# Mutating a minibinder against octopus Regulator of G-protein signaling 1-like

Target, Regulator of G-protein signaling 1-like from Octopus (possibly a single domain): MANPKSWGQSFEFLIRSEDGVKLFKQYLKSQFCDENLDFWLAVENFRDNVDDDELAKQAGIIVKTYVSKKATRAVNLKAPNRERTVKAVEANAHRNVFDDAQKEIYDFMQRDPYVRFLKSEQYANACA

Starting binder: MAEEIERLEEETDREIFRLQYILWNKPLDPEIREALWERLVAARKMFRQLNKLRIAVEAYEAQ

Predicted complex (target, then binder):
Amino acid sequence: MANPKSWGQSFEFLIRSEDGVKLFKQYLKSQFCDENLDFWLAVENFRDNVDDDELAKQAGIIVKTYVSKKATRAVNLKAPNRERTVKAVEANAHRNVFDDAQKEIYDFMQRDPYVRFLKSEQYANACA
Amino acid sequence: MAEEIERLEEETDREIFRLQYILWNKPLDPEIREALWERLVAARKMFRQLNKLRIAVEAYEAQ
């Protein structure tokens, strides 16, 4: 059973908790940036669970959904990292191709909506 | 039309990063910090709305 107070100790505890991710995603939706968490989770799955012969296809889906300038659910990724990531996928969609982009999005969430989430009524209610 | 929406989308994205930079790096009175945070949330909402609009317009223009 998740302990909501532990989510305040570190962002890592929050995103490693199924209940924590669920509540944090609800909060991110209210802040209009839940695509960032979805991208982060998609990259975790891509790195850990996608078979070698599916990497190119799945990387293409992630780029079209989250990373390219024309993405349908574009994440808050700065242009240099976005461009590097797209080029890397085009050249060779290896298992770690999104790691730098994922790190930037992790840092974004940790520095911005996570801090606000800890001050939110949603988090306070979970701790009560 | 899709191209103009894309331009507005890119402008809004740049505003999001500018507001984040200010909120992260500038000493701000608490009242001003809250006002800029509200603007950031509004900019994120606008970005999402423009993104959805561009997709709908592109689909219409492809008919």

All structures and outcomes below are computed predictions, and none has been tested experimentally.

## W24Y/F47L

With W24Y/F47L, the modelled interface deteriorates. On the binder's first helix, Y24 keeps tryptophan's contact with target R111 and adds a hydrogen bond to D112. On the second, the smaller L47 no longer reaches target A74. Binder Q20 also leaves target F108, and binder W37 loses its hydrogen bond to target Q31. These losses may outweigh the new bond.

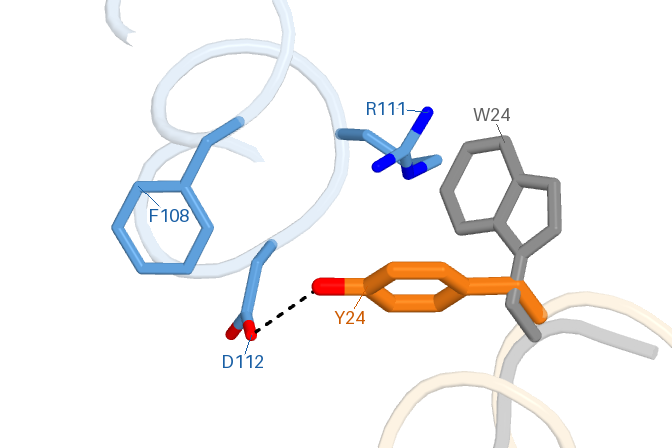
W24Y near target F108, R111 and D112, with the old side chain gray, the new one orange and target residues blue. Dashes in these pictures mark polar contacts in a single prediction; a bond that most other predictions lack is treated as absent in the text.

## A2V/K26V

A2V/K26V leaves predicted affinity essentially unchanged. Neither position, in the first helix and the connecting loop respectively, touches the target consistently before or after mutation. Binder E6 stops resting against target K70 at no apparent cost. The starting design remains the running best.

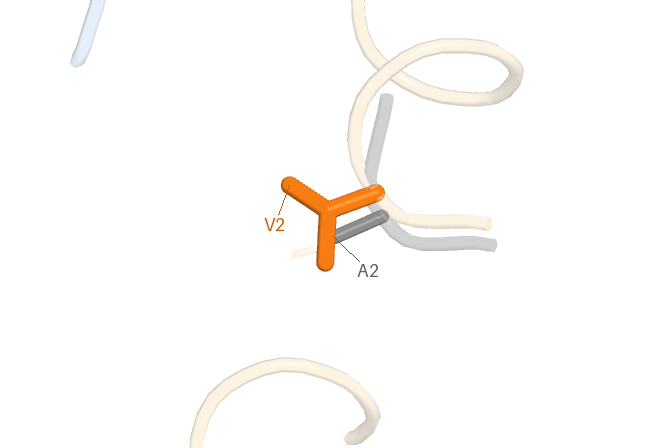
A2V, with no target residue close enough to be drawn.

## L40A/N51D

L40A/N51D is expected to reduce affinity sharply, and the mutant has no reliably predicted binding mode. In the second helix, L40 only grazes target D112, while N51 hydrogen-bonds to the backbone of target A71. Aspartate cannot donate a hydrogen bond as asparagine does, which could explain the loss, although L40A may contribute.

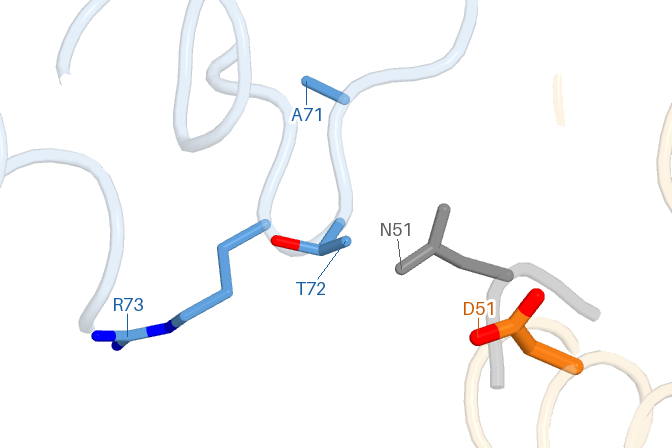
N51D beside target A71, T72 and R73.

## W37K/R48L

The modelled interface deteriorates severely with W37K/R48L, leaving the binder's placement uncertain. Both mutations remove well-connected side chains from the second helix. W37 hydrogen-bonds to target Q31 and lies against D112 and R116. R48 rests on target F32, bonds to its backbone and forms salt bridges with D34 and E35. Lysine lacks tryptophan's flat surface, and leucine has no polar group, so either could be responsible.

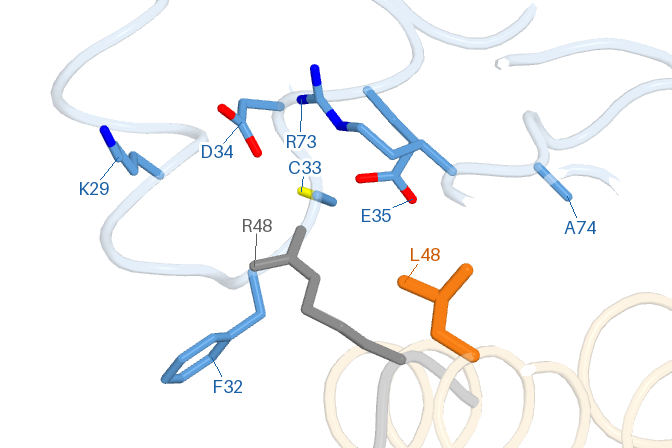
R48L near target F32, D34 and E35.

## Q20E/R48V

Q20E/R48V also brings a large drop in predicted affinity, with no dependable model of the complex. Glutamate introduces a charge where Q20 meets the nonpolar ring of target F108. Valine, short and nonpolar, cannot reproduce the bonds from R48 to target F32, D34 and E35. The two failed hydrophobic replacements suggest that position 48 needs polarity, though neither is tested alone.

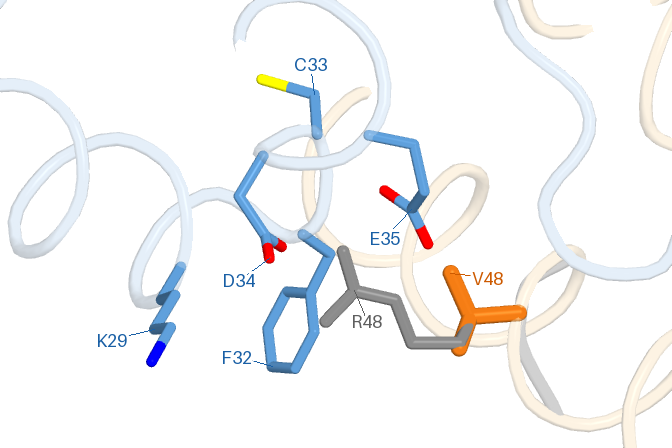
R48V laid onto the earlier design's pose, near target F32, D34 and E35.

## K45R/R48K

Exchanging the basic residues in K45R/R48K is expected to reduce affinity. Both still touch target F32, and K48 retains the salt bridges to target D34 and E35. What disappears is the hydrogen bond from position 48 to the F32 backbone. Charge alone may therefore be insufficient here, though K45R could carry its own cost.

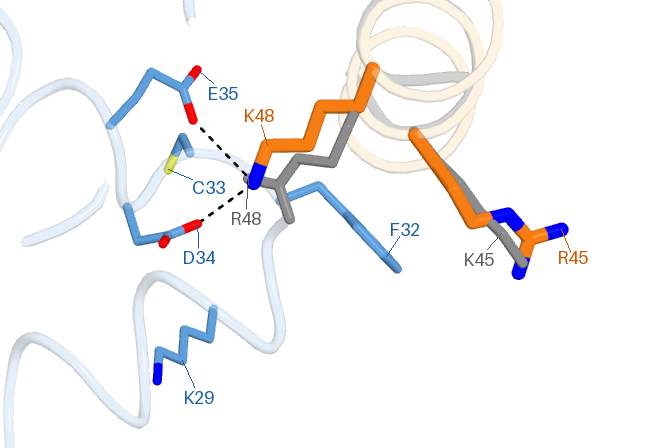
R48K and K45R near target F32, D34 and E35.

## W37Y/L40I

With W37Y/L40I, the modelled interface improves. Y37 preserves the hydrogen bond to target Q31 and the contact with R116, but no longer lies against D112. I40 gives up leucine's marginal touch on that same aspartate. A smaller polar ring may fit this charged patch better, but the contacts do not explain the gain. Both mutations enter the running best.

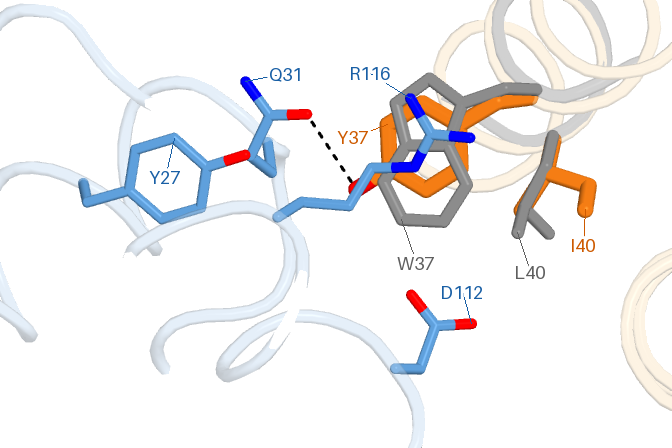
W37Y and L40I near target Q31, D112 and R116.

## K45I/I55F

K45I/I55F is expected to reduce affinity greatly. I45 still meets target F32, and F55, late in the second helix, still meets target T72. Elsewhere, binder V41 loses contact with target Q31, and binder R54 loses its hydrogen bond to the A71 backbone. A branched side chain at 45 or a bulky ring at 55 may shift how the helix sits.

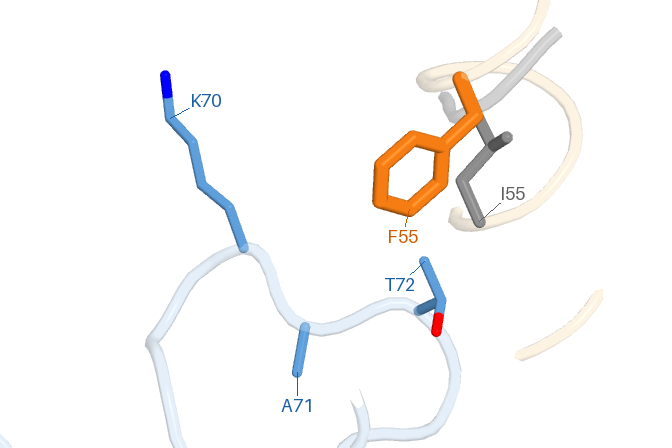
I55F beside target K70, A71 and T72.

## I5V/R48Q

I5V/R48Q is expected to enhance affinity. Position 5 stays off the interface. Q48 keeps arginine's contact with target F32 and its bond to that backbone, while hydrogen bonds replace the salt bridges to D34 and E35. Binder N51 switches its backbone partner from target A71 to A74. Together with the lysine mutant, this suggests that hydrogen-bond geometry matters more than charge at 48. The running best takes both mutations.

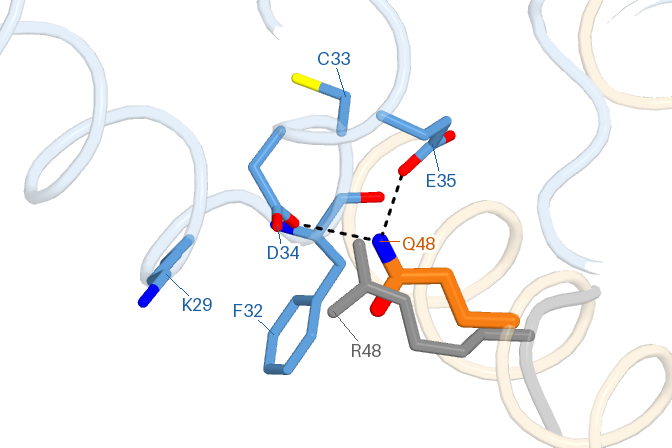
R48Q near target F32, D34 and E35.

## E6L/L23P/N51Q

The modelled interface deteriorates with E6L/L23P/N51Q. L6 lies against target K70, which glutamate only brushes in the running best, and Q51 bonds to the target backbone at A71 instead of A74. P23 loses leucine's faint contacts with target D112 and R116, and neighboring W24 pulls away from D112. Proline lacks the backbone NH that a helix needs, making distortion of the first helix a plausible cause.

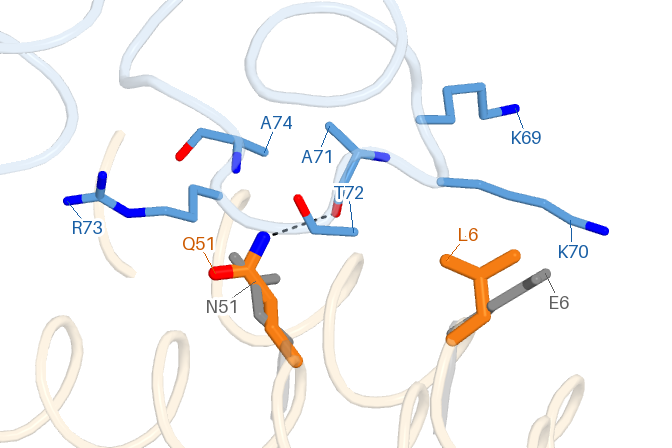
N51Q and E6L near target K70, A71 and A74.

## A2V/D13E/N51Q

For A2V/D13E/N51Q, the modelled interface improves. V2 remains away from the target. One methylene longer than aspartate, E13 reaches from the first helix to form a new salt bridge with target R82. Q51 again bonds to target A71 rather than A74, and binder Q48 loses its bond to target D34. The salt bridge is a likely contributor, but is not isolated. All three mutations join the running best.

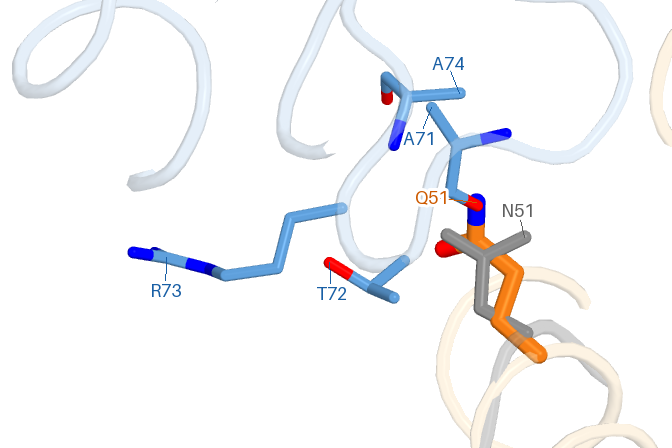
N51Q beside target A71, T72, R73 and A74.

## R33W/K45N

R33W/K45N causes a steep fall in predicted affinity, and the binder has no clear placement. In the second helix, R33 only skims target R116, whereas K45 lies against target F32. Asparagine may be too short to cover that ring as lysine's hydrocarbon stem does. The bulky W33 could also interfere.

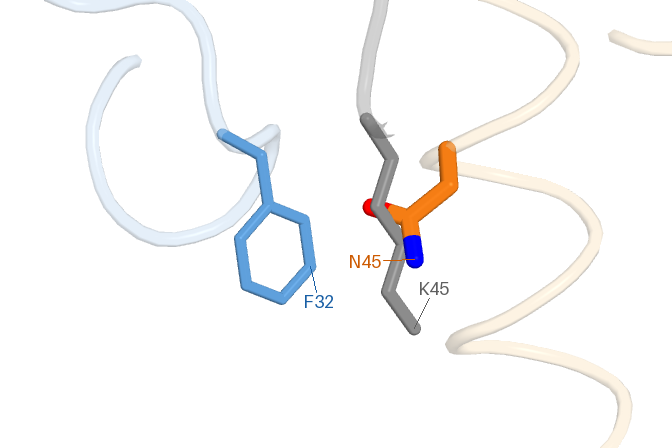
K45N beside target F32.

## R44W/K45Q

With R44W/K45Q, the modelled interface deteriorates badly and its geometry becomes uncertain. Binder R44 normally touches target F32 and F108 while forming a salt bridge with D112. Tryptophan offers nonpolar surface but cannot pair with the acid, and may crowd the site. Glutamine simultaneously replaces the lysine against F32, so the cost cannot be assigned to one position.

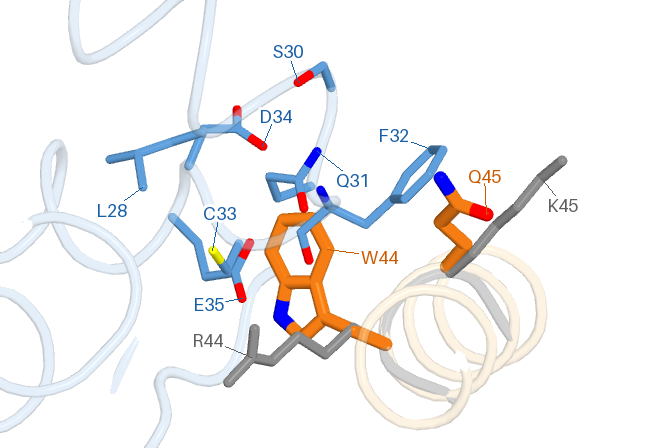
R44W and K45Q laid onto the earlier design's pose, near target Q31, F32 and C33.

## Y37W/Q51N

Restoring two starting residues through Y37W/Q51N is expected to reduce affinity substantially. In the running best, Y37 now hydrogen-bonds to target D112; W37 bonds to Q31 instead and lies against D112, with both rings touching R116. N51 trades the target A71 backbone for A74. Such modest rearrangements hardly explain the size of the loss, but the result supports keeping Y37 and Q51 together.

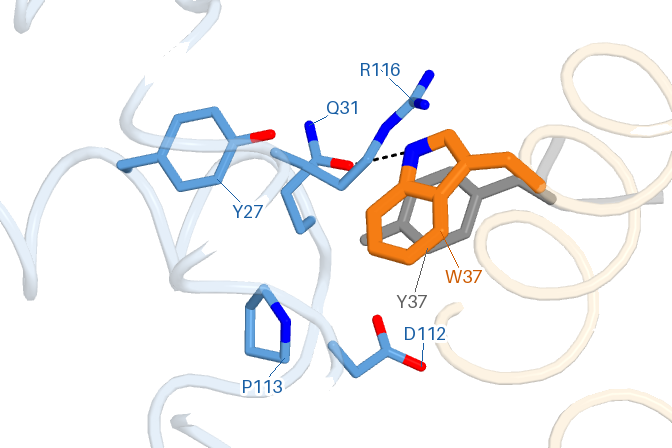
Y37W near target Q31, D112 and R116.

## V41S/K45F/F47M

The modelled interface deteriorates markedly with V41S/K45F/F47M. The small, polar S41 retains only a trace of valine's contact with target Q31 and F32. F45 still touches F32, but M47 loses target A74. Binder Q51 also loses its bond to target A71, while binder Q20 gains contact with target F108. Poorer nonpolar packing along the second helix is a reasonable interpretation.

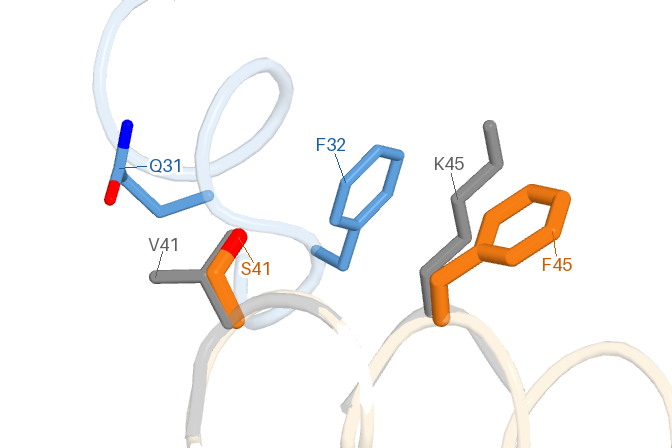
V41S and K45F beside target Q31 and F32.

## E10D/F17D/K52P

E10D/F17D/K52P lowers predicted affinity. D10 keeps the salt bridge to target K69 but loses glutamate's packing there. D17 exchanges a broad aromatic contact with target N76, L77 and K78 for a salt bridge to K78. P52 has no lasting target contact but may bend the second helix.

Nearby, binder Q51 leaves its bond to target A71 and rests against T72. Binder Q20 and R44 lose target N76 and F108 respectively, although Q48 regains target D34. The new polar links apparently do not compensate.

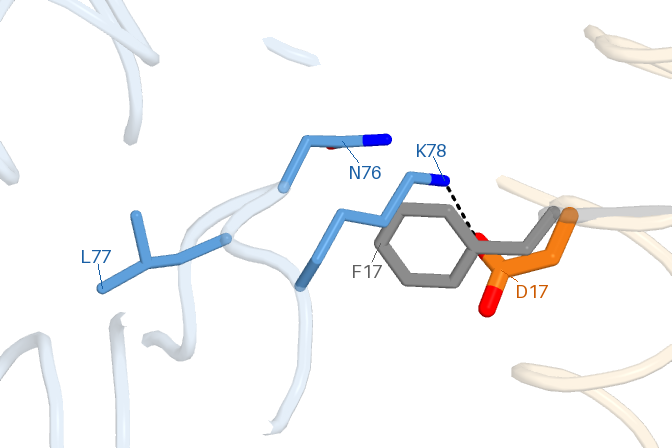
F17D beside target N76, L77 and K78.

## E34T/F47L

A large reduction in affinity is expected from E34T/F47L. Binder E34, early in the second helix, forms a salt bridge with target R116 that the short, neutral threonine cannot make. L47 again fails to reach target A74. The contact between binder R44 and target F108 and the bond between binder Q51 and target A71 also disappear. Both mutations remove an interaction, and both may contribute.

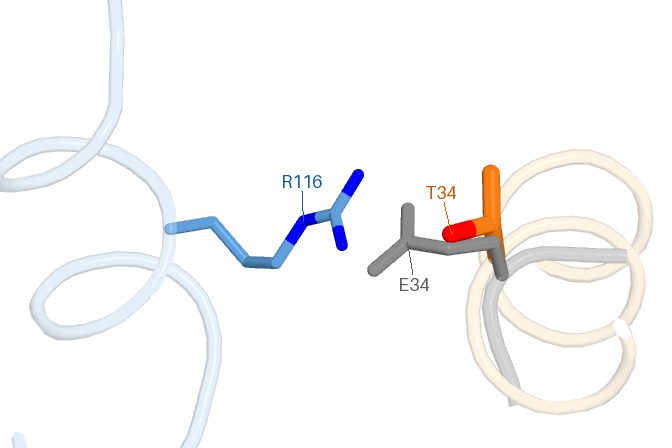
E34T beside target R116.

## K45R/I55V

Despite their conservative chemistry, K45R/I55V make the modelled interface deteriorate. R45 still touches target F32 and V55 still touches target T72. Binder Q48 regains its bond to target D34, while binder R44 loses target F108. The contacts offer little explanation, although both mutants containing K45R fare worse.

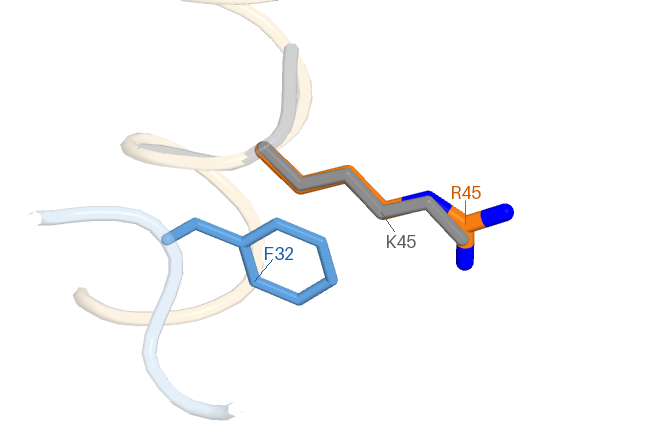
K45R beside target F32.

## F17N/Q48K

F17N/Q48K is expected to reduce affinity. N17 merely grazes target N76, where phenylalanine covers N76, L77 and K78. K48 forms salt bridges with target D34 and E35 but again misses the F32 backbone. Binder R44 gains a bond to the target Q31 backbone while losing F108, and binder Q20 and Q51 lose their bonds to target N76 and A71. Once more, added salt bridges seem a poor exchange for packing and backbone bonds.

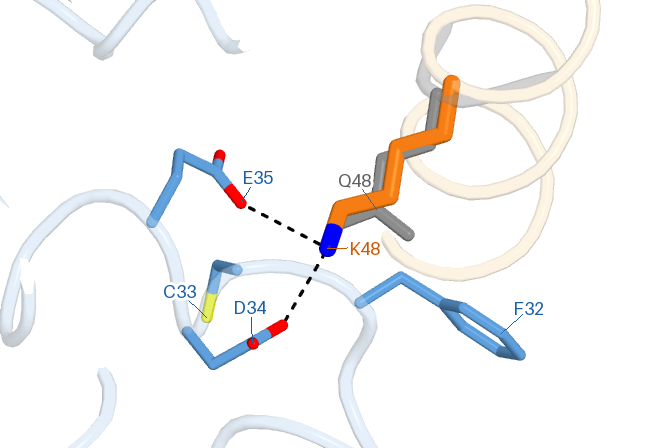
Q48K near target F32, D34 and E35.

## The final design

The best design overall carries A2V/I5V/D13E/W37Y/L40I/R48Q/N51Q. Its interface is confidently modelled, and its predicted affinity is far better than that of the starting binder.

Final binder: MVEEVERLEEETEREIFRLQYILWNKPLDPEIREALYERIVAARKMFQQLQKLRIAVEAYEAQ

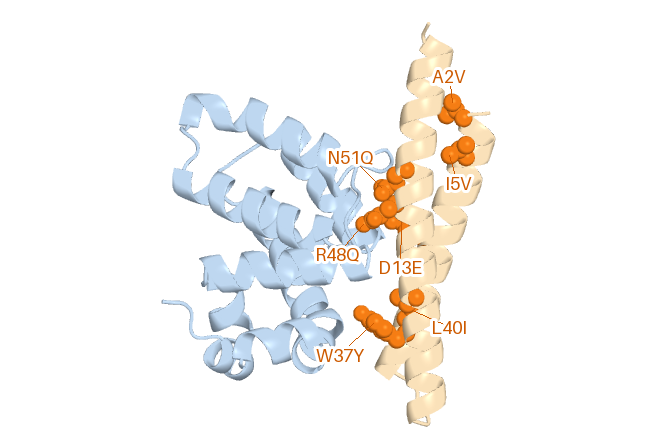
The final complex, with the target pale blue, the binder pale orange and side chains that differ from the start as orange spheres.

## What this target wants from a binder

Because mutations come in groups, individual preferences remain inferences. Around target F32, the predictions favor a compact nonpolar V41, lysine at 45, and arginine at 44, which also reaches target F108 and D112. Position 48 is best served by glutamine, which bonds to both the F32 backbone and target E35.

At target D112 and R116, the predictions favor tyrosine at binder position 37 and an acid at 34, with W24 covering target F108, R111 and D112. Along the target loop from K69 to K78, they favor aromatic rings at binder positions 17 and 47, isoleucine at 55, and hydrogen bonds from Q20, Q51 and R54. Binder glutamates at 6, 10 and 13 pair with target K70, K69 and R82 respectively.

The predictions argue against lysine or nonpolar residues at 48, aspartate at 51, replacing R44 or K45, giving up the rings at 17 and 47, and putting proline in either helix. Overall, they favor preserving close packing and backbone hydrogen bonds, and adding salt bridges where these can be kept.